Binder variants against a putative transcriptional regulator from Pseudomonadota

Target sequence: MIKCHLSRIMGEQKLKIADVARDTGINRGTITRLYQETAVRVEFDVLEQLCVYLRCDITELLELKAEAANEGNTHK

Starting minibinder sequence: SPVMRLSKKTRRSLARILRQIKDYLEENPDAAPKTPAIVREGGGRGEMDFVPAEPESPEEKIRILQAYIDELEADQ

Here is the predicted structure of the unmutated complex.
Amino acid sequence: MIKCHLSRIMGEQKLKIADVARDTGINRGTITRLYQETAVRVEFDVLEQLCVYLRCDITELLELKAEAANEGNTHK
Amino acid sequence: SPVMRLSKKTRRSLARILRQIKDYLEENPDAAPKTPAIVREGGGRGEMDFVPAEPESPEEKIRILQAYIDELEADQ
């Protein structure tokens, strides 16, 4: 539903999780979960800190995907 | 208010994302049980969900989203 583009943006800038954690002071586990898209929630100030560091807007970091509930009709 | 610590740029970008989710729910109320975006004041800071969360009511989710959008856009 909400796509987090952290891994793509970090890849474009050749940044590793350790680089971001060191330079922002954000908990490494928090960055890892956003990078891997396993986070269940995120604080707004973390989004702000990442965007300042990455020089991007929050709307570039997060994208609303309209593919929600109906994808469950395919085989499983 | 947790949202008052955020920069004006961040507040505008967040409001834009929350408004996209609200608009999606208004057009697709049956998707509400499977959409994230319940904004909580957990940890004394604003945050958003990435996973589906309560309440399942589209009207209640929309009310919560609108309340937070109003706070993000307030100059008071």

All structures and binding outcomes here are predictions from modeled complexes of target and binder, not measurements.

1. Q: The starting design is the first parent sequence. Its loop residue Phe50 contacts target Ile2, Leu34, Ala39 through Val42, and Leu62. Does F50L improve, impair or maintain binding? A: It likely maintains it, and the parent stays. Leu50 loses target Leu34 but keeps the other contacts, including a backbone hydrogen bond with Val40, and adds one with Ile2. Binder Asp49 loses its salt bridge to target Arg41. Leucine seems large enough for this hydrophobic site.

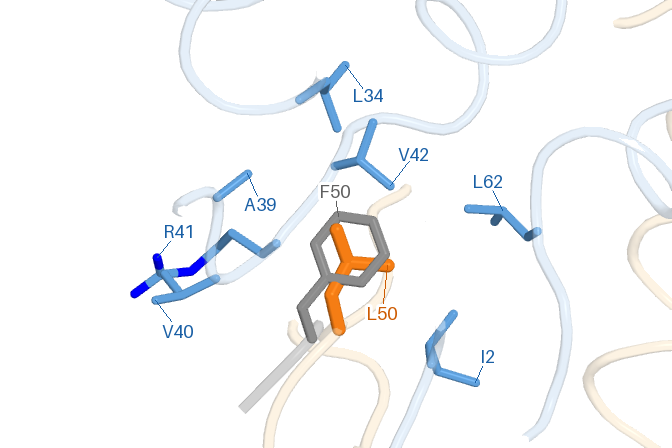
F50L, with the old side chain gray, the new one orange, and target residues including Ile2, Val40 and Val42 blue. In every panel, a dashed line is a polar contact in that particular model; a bond that most other predictions lack is treated as absent in the text.

2. Q: Is F50V, which puts a smaller side chain where Phe50 meets target Ile2, Val42 and their neighbors, harmful or helpful to the complex? A: Harmful, by prediction, so it is dropped. Val50 makes no stable target contact, and the binder shifts, pairing its Ala37 backbone with target Val40 and Val42. Valine is probably too short to anchor the loop.

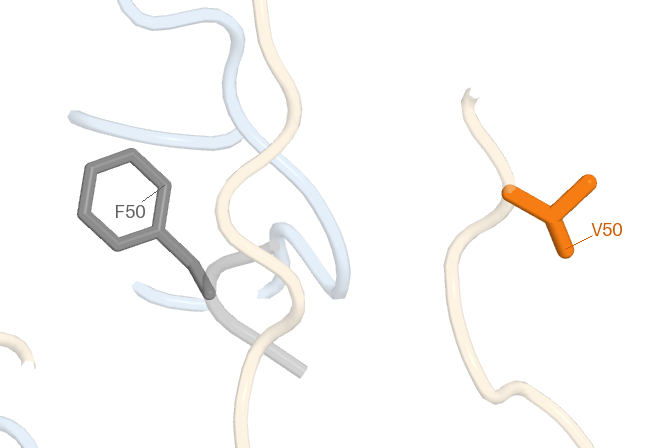
F50V, with the parent overlaid on the variant's pose and no target residue near enough to draw.

3. Q: Binder Leu6, in a loop, rests against target Phe44 and Glu48. Does L6K improve or worsen binding? A: Neither; it looks neutral in the model, and Leu6 stays. Lys6 keeps both contacts and forms a salt bridge with target Asp45, while binder Ile17 loses target Ile58 and Leu62. Lysine's long carbon chain may stand in for leucine, with the gains and losses canceling.

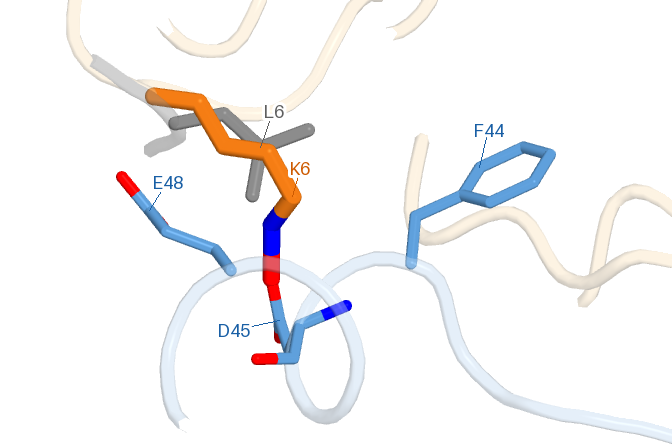
L6K beside target Phe44, Asp45 and Glu48.

4. Q: Binder Pro36, also in a loop, lies against target Met1 and Ile2. Should I prioritize P36M when choosing which binders to make? A: No, set it aside; predicted binding falls. Met36 only grazes target Ile2 and Val40, the binder moves, and its Gly46 loses a backbone hydrogen bond with target Phe44. Proline's rigidity may help hold the loop in place.

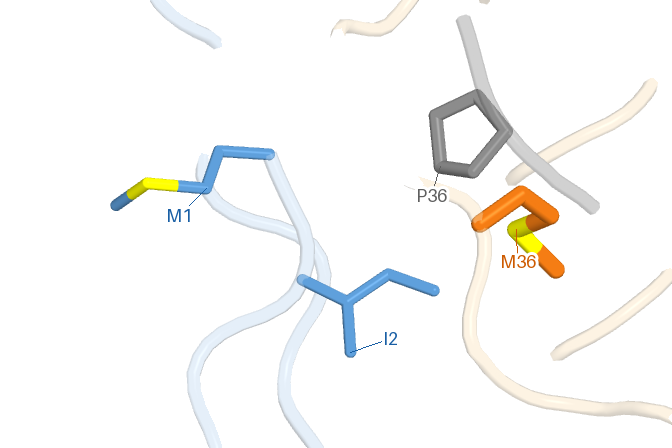
P36M with target Met1 and Ile2.

5. Q: Binder loop residue Val51 touches target Val40. Is V51I an upgrade over the parent sequence? A: No, it is a predicted sideways move and is not kept. Ile51 hardly reaches target Val40, and binder Thr10 and Ile17 lose contact with target Ile58. The contacts do not explain why these losses cost so little.

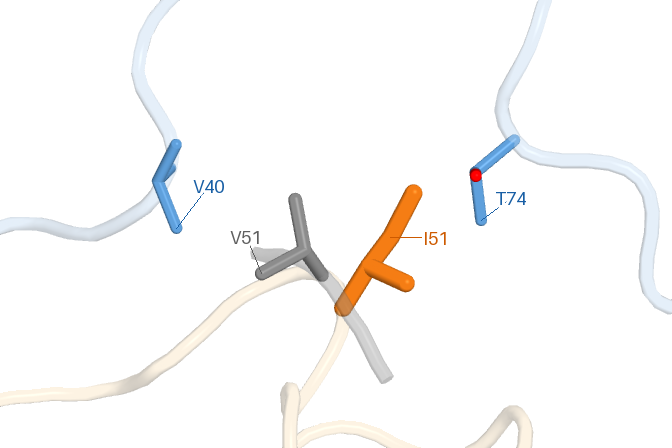
V51I with target Val40 and Thr74.

6. Q: Leu14, in the binder's first helix, contacts target Phe44 and Ile58, while binder loop residue Ala53 has no regular target partner. Should L14I+A53Q be considered a downgrade? A: No, it is a predicted upgrade and becomes the parent sequence. Ile14 meets the same residues, and Gln53 still has no stable contact. The binder even loses contacts with target Met1 and Leu34. Isoleucine might fit the hydrophobic patch better, but the contacts show no clear cause, and neither mutation can be credited alone.

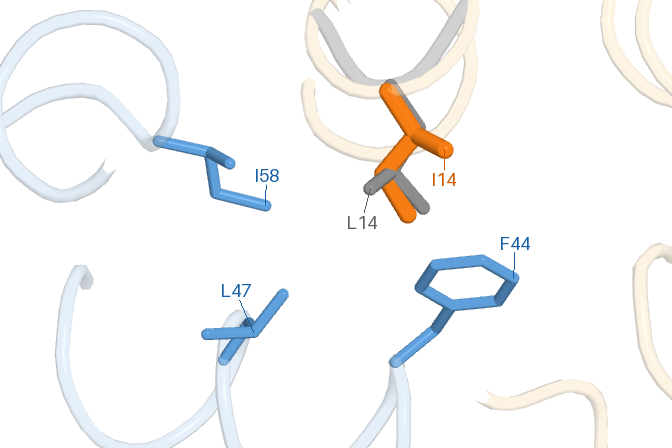
L14I among target Phe44, Leu47 and Ile58.

7. Q: Binder Thr10, in the first helix, hydrogen-bonds to target Glu48 and touches Ile58. Binder Glu47, in the second strand, forms a salt bridge with target Arg41 but lies against the like-charged Glu43. Does T10H+E47I improve, impair or maintain binding? A: It likely maintains it, and the pair is not adopted. His10 preserves threonine's contacts, Ile47 rests on target Arg41 and Glu43, and binder Asp49 loses its salt bridge. The mutations could each be neutral or could offset one another.

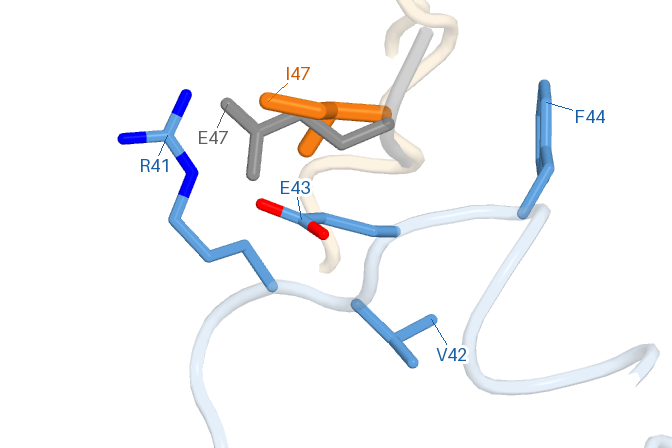
E47I beside target Arg41, Val42, Glu43 and Phe44.

8. Q: Binder Phe50 now contacts target Ile2 and Ala39 through Val42. Is F50W harmful or helpful to the complex? A: It is computed to be harmful, so Phe50 stays. Trp50 keeps the backbone hydrogen bond with target Val40 and reaches Cys4, Leu34 and Leu62, but loses Arg41. The larger ring may crowd the site even as it touches more of it.

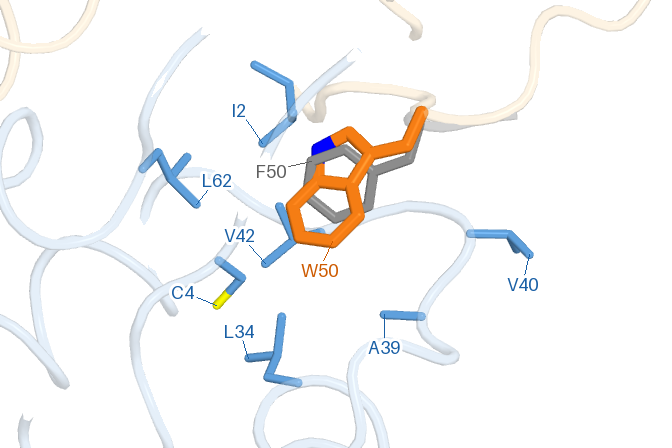
F50W amid target residues including Ile2, Cys4, Leu34 and Leu62.

9. Q: Binder loop residue Arg5 only brushes target Glu48. Can you tell me whether R5F improves or worsens binding? A: Neither; the prediction is neutral, and the parent stands. Phe5 is just as marginal, although binder Tyr24 regains target Met1. This position probably lies too far out to matter much.

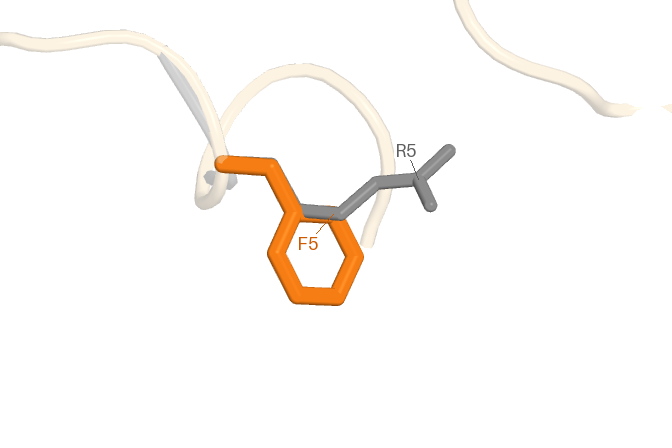
R5F, with no target residue close enough to show.

10. Q: Met48, in the binder's second strand, touches target Ile2 and Phe44 and pairs its backbone with Val42. Should I prioritize M48I? A: There is no particular reason to; expected binding is about the same, so Met48 remains. Ile48 loses target Ile2 but retains Phe44 and the hydrogen bond with Val42. Isoleucine suits strands, which may help preserve the pairing.

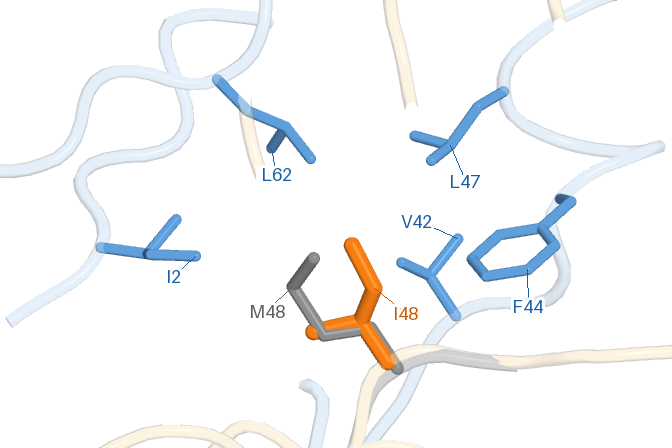
M48I with target Ile2, Val42, Phe44, Leu47 and Leu62.

11. Q: Binder Glu47 still sits by target Arg41, which attracts it, and Glu43, which repels it. Is E47I alone an upgrade over the parent sequence? A: Yes, it is a predicted upgrade and is carried forward. Ile47 lies against both target residues, giving up the salt bridge and the repulsion together. Removing an acid next to target Glu43 plausibly outweighs the lost bridge. The result also suggests that T10H masks this benefit in variant 7.

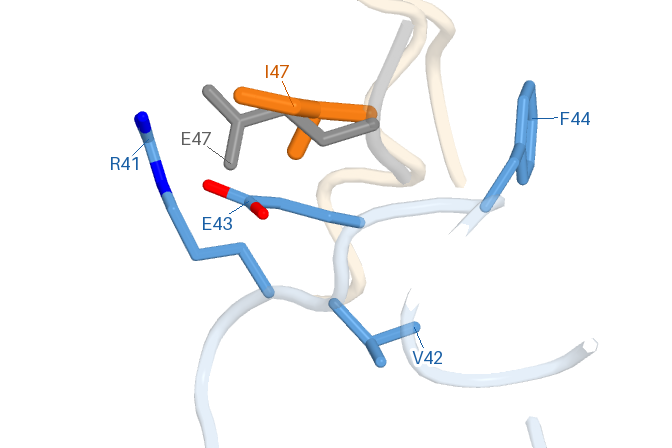
E47I facing target Arg41 through Phe44.

12. Q: Binder Ile47 contacts target Arg41 and Glu43. Should I47A be considered a downgrade from the parent sequence? A: No, it is essentially a lateral move in the model, and Ile47 stays. Ala47 touches both residues, and target Arg41 trades binder Phe50 for binder Val39. Since alanine suffices, the gain at this position probably comes more from losing the negative charge than from isoleucine's bulk.

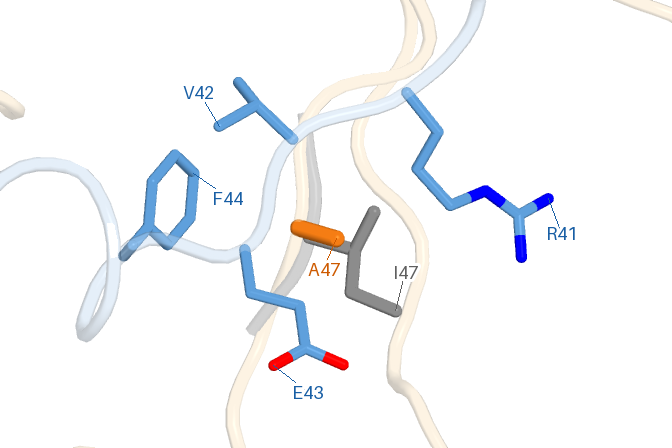
I47A facing target Arg41 through Phe44.

13. Q: Binder loop residue Ser7 hydrogen-bonds to target Glu48 through both backbone and side chain, and binder Tyr24, in the first helix, touches target Ala66. Does S7M+Y24F improve, impair or maintain binding? A: It likely maintains it, and neither mutation is kept. Met7 retains the backbone bond and swaps the other for packing against target Glu48. Phe24 meets target Met1, Ala66 and Ala69. The added packing may balance the lost hydrogen bond and contacts lost elsewhere, though the two effects cannot be separated.

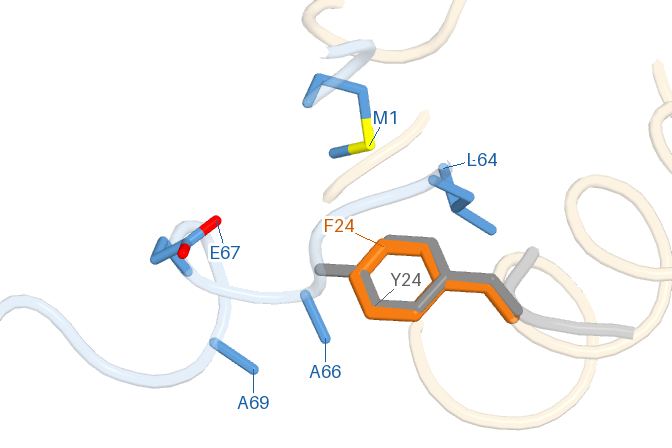
Y24F near target Met1, Leu64, Ala66, Glu67 and Ala69.

14. Q: Gly46, in the binder's second strand, makes a backbone hydrogen bond with target Phe44. Is G46V harmful or helpful to the complex? A: Helpful, by prediction, and this variant becomes the parent sequence. Val46 keeps the bond and adds side-chain contact with target Phe44, which binder Met48 and Tyr68 no longer touch. Valine favors strand geometry much more than glycine does, so it may steady the pairing while covering the aromatic ring.

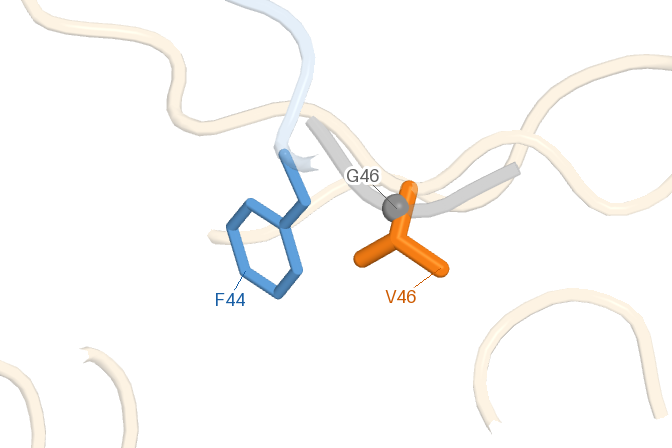
G46V next to target Phe44.

15. Q: In this parent, binder Val51 rests on target Val40. Does V51M improve or worsen binding? A: It worsens predicted binding and is discarded. Met51 still touches target Val40, but binder Ser13 and Ile21 lose target Ile58 and Leu64, respectively. A flexible methionine may cost more to hold still than valine or isoleucine. The lost helix contacts are an uncertain explanation, because the neutral V51I also loses some.

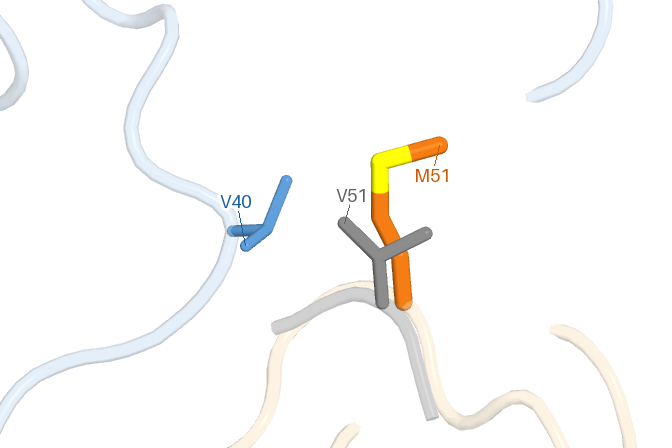
V51M next to target Val40.

16. Q: Lys34, in the binder's second helix, only skims target Met1 and Glu67. Should I prioritize K34E when choosing what to make? A: Not especially; computed binding is roughly unchanged, and Lys34 stays. Glu34 makes only glancing contact with target Met1 and Ala68. Charge seems to count for little at this edge of the interface.

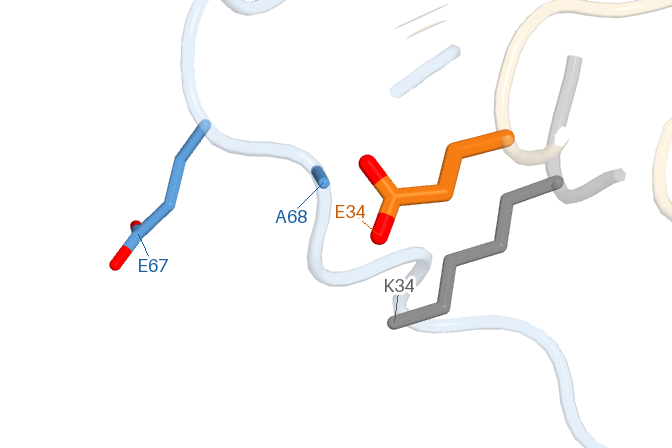
K34E near target Glu67 and Ala68.

17. Q: Binder Tyr24 now lies against target Met1 and Ala66. Is Y24Q an upgrade over the parent sequence? A: No, it is modeled as a sideways move, so the parent is unchanged. Gln24 instead touches target Leu64 and hydrogen-bonds to the backbone of Lys65. These contacts apparently compensate for the missing ring.

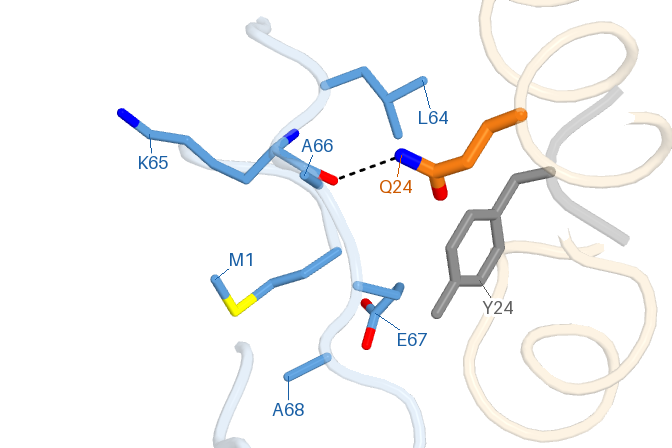
Y24Q with target Met1 and Leu64 through Ala68.

18. Q: Binder Tyr24 contacts target Met1 and Ala66. Binder Arg45, in the second strand, forms a salt bridge with target Glu43 and sits near the like-charged Arg41. Should Y24W+R45H be considered a downgrade? A: Yes, it is a large predicted downgrade and is rejected. Trp24 keeps tyrosine's partners and adds target Glu67, while His45 touches and hydrogen-bonds to target Glu43. The lost salt bridge, tryptophan's bulk or both could be responsible, as neither mutation is tested alone.

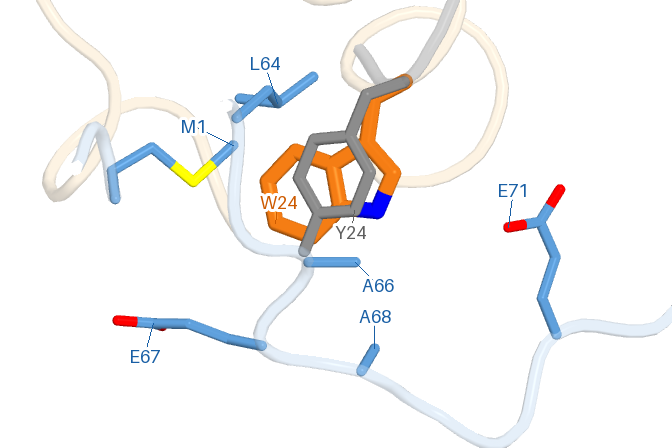
Y24W with target residues including Met1, Ala66 and Glu67.

The best design overall carries L14I+G46V+E47I+A53Q. It is predicted to bind far better than the start, and its interface is modeled with confidence.

Final sequence: SPVMRLSKKTRRSIARILRQIKDYLEENPDAAPKTPAIVREGGGRVIMDFVPQEPESPEEKIRILQAYIDELEADQ

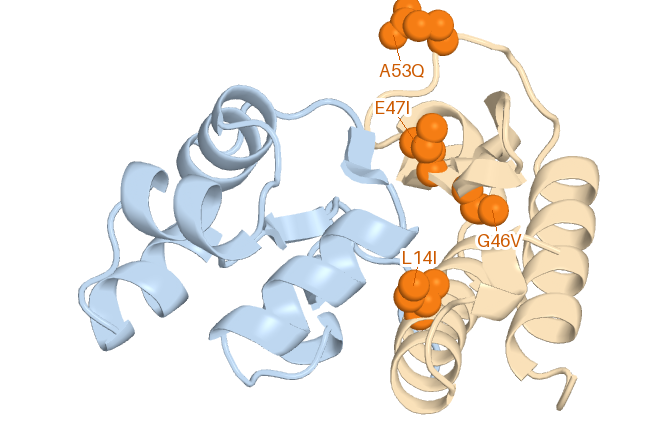
The whole final complex, with the target pale blue, the binder pale orange and side chains that differ from the start as orange spheres.

The predictions favor a binder whose backbone at positions 46, 48 and 50 pairs with target Phe44, Val42 and Val40. Along that stretch, they prefer valine to glycine at 46, and an uncharged isoleucine or alanine to glutamate at 47, beside target Glu43. Methionine or isoleucine serves at 48, and phenylalanine or leucine fills the hydrophobic site at 50.

The binder's first helix supplies another hydrophobic surface, with Ile14, Ile17 and Ile21 covering target Phe44, Ile58, Leu62 and Leu64, although Ile14 is favored only as tested together with Gln53. Binder Ser7 and Thr10 add hydrogen bonds to target Glu48, and binder Ser13 adds one to target Asp57. Binder positions 5, 6 and 34 tolerate the mutations tried, and position 24 does not appear to need a ring.

The predictions argue against valine or tryptophan at binder position 50, methionine in place of Pro36 or Val51, and especially the combination Y24W+R45H.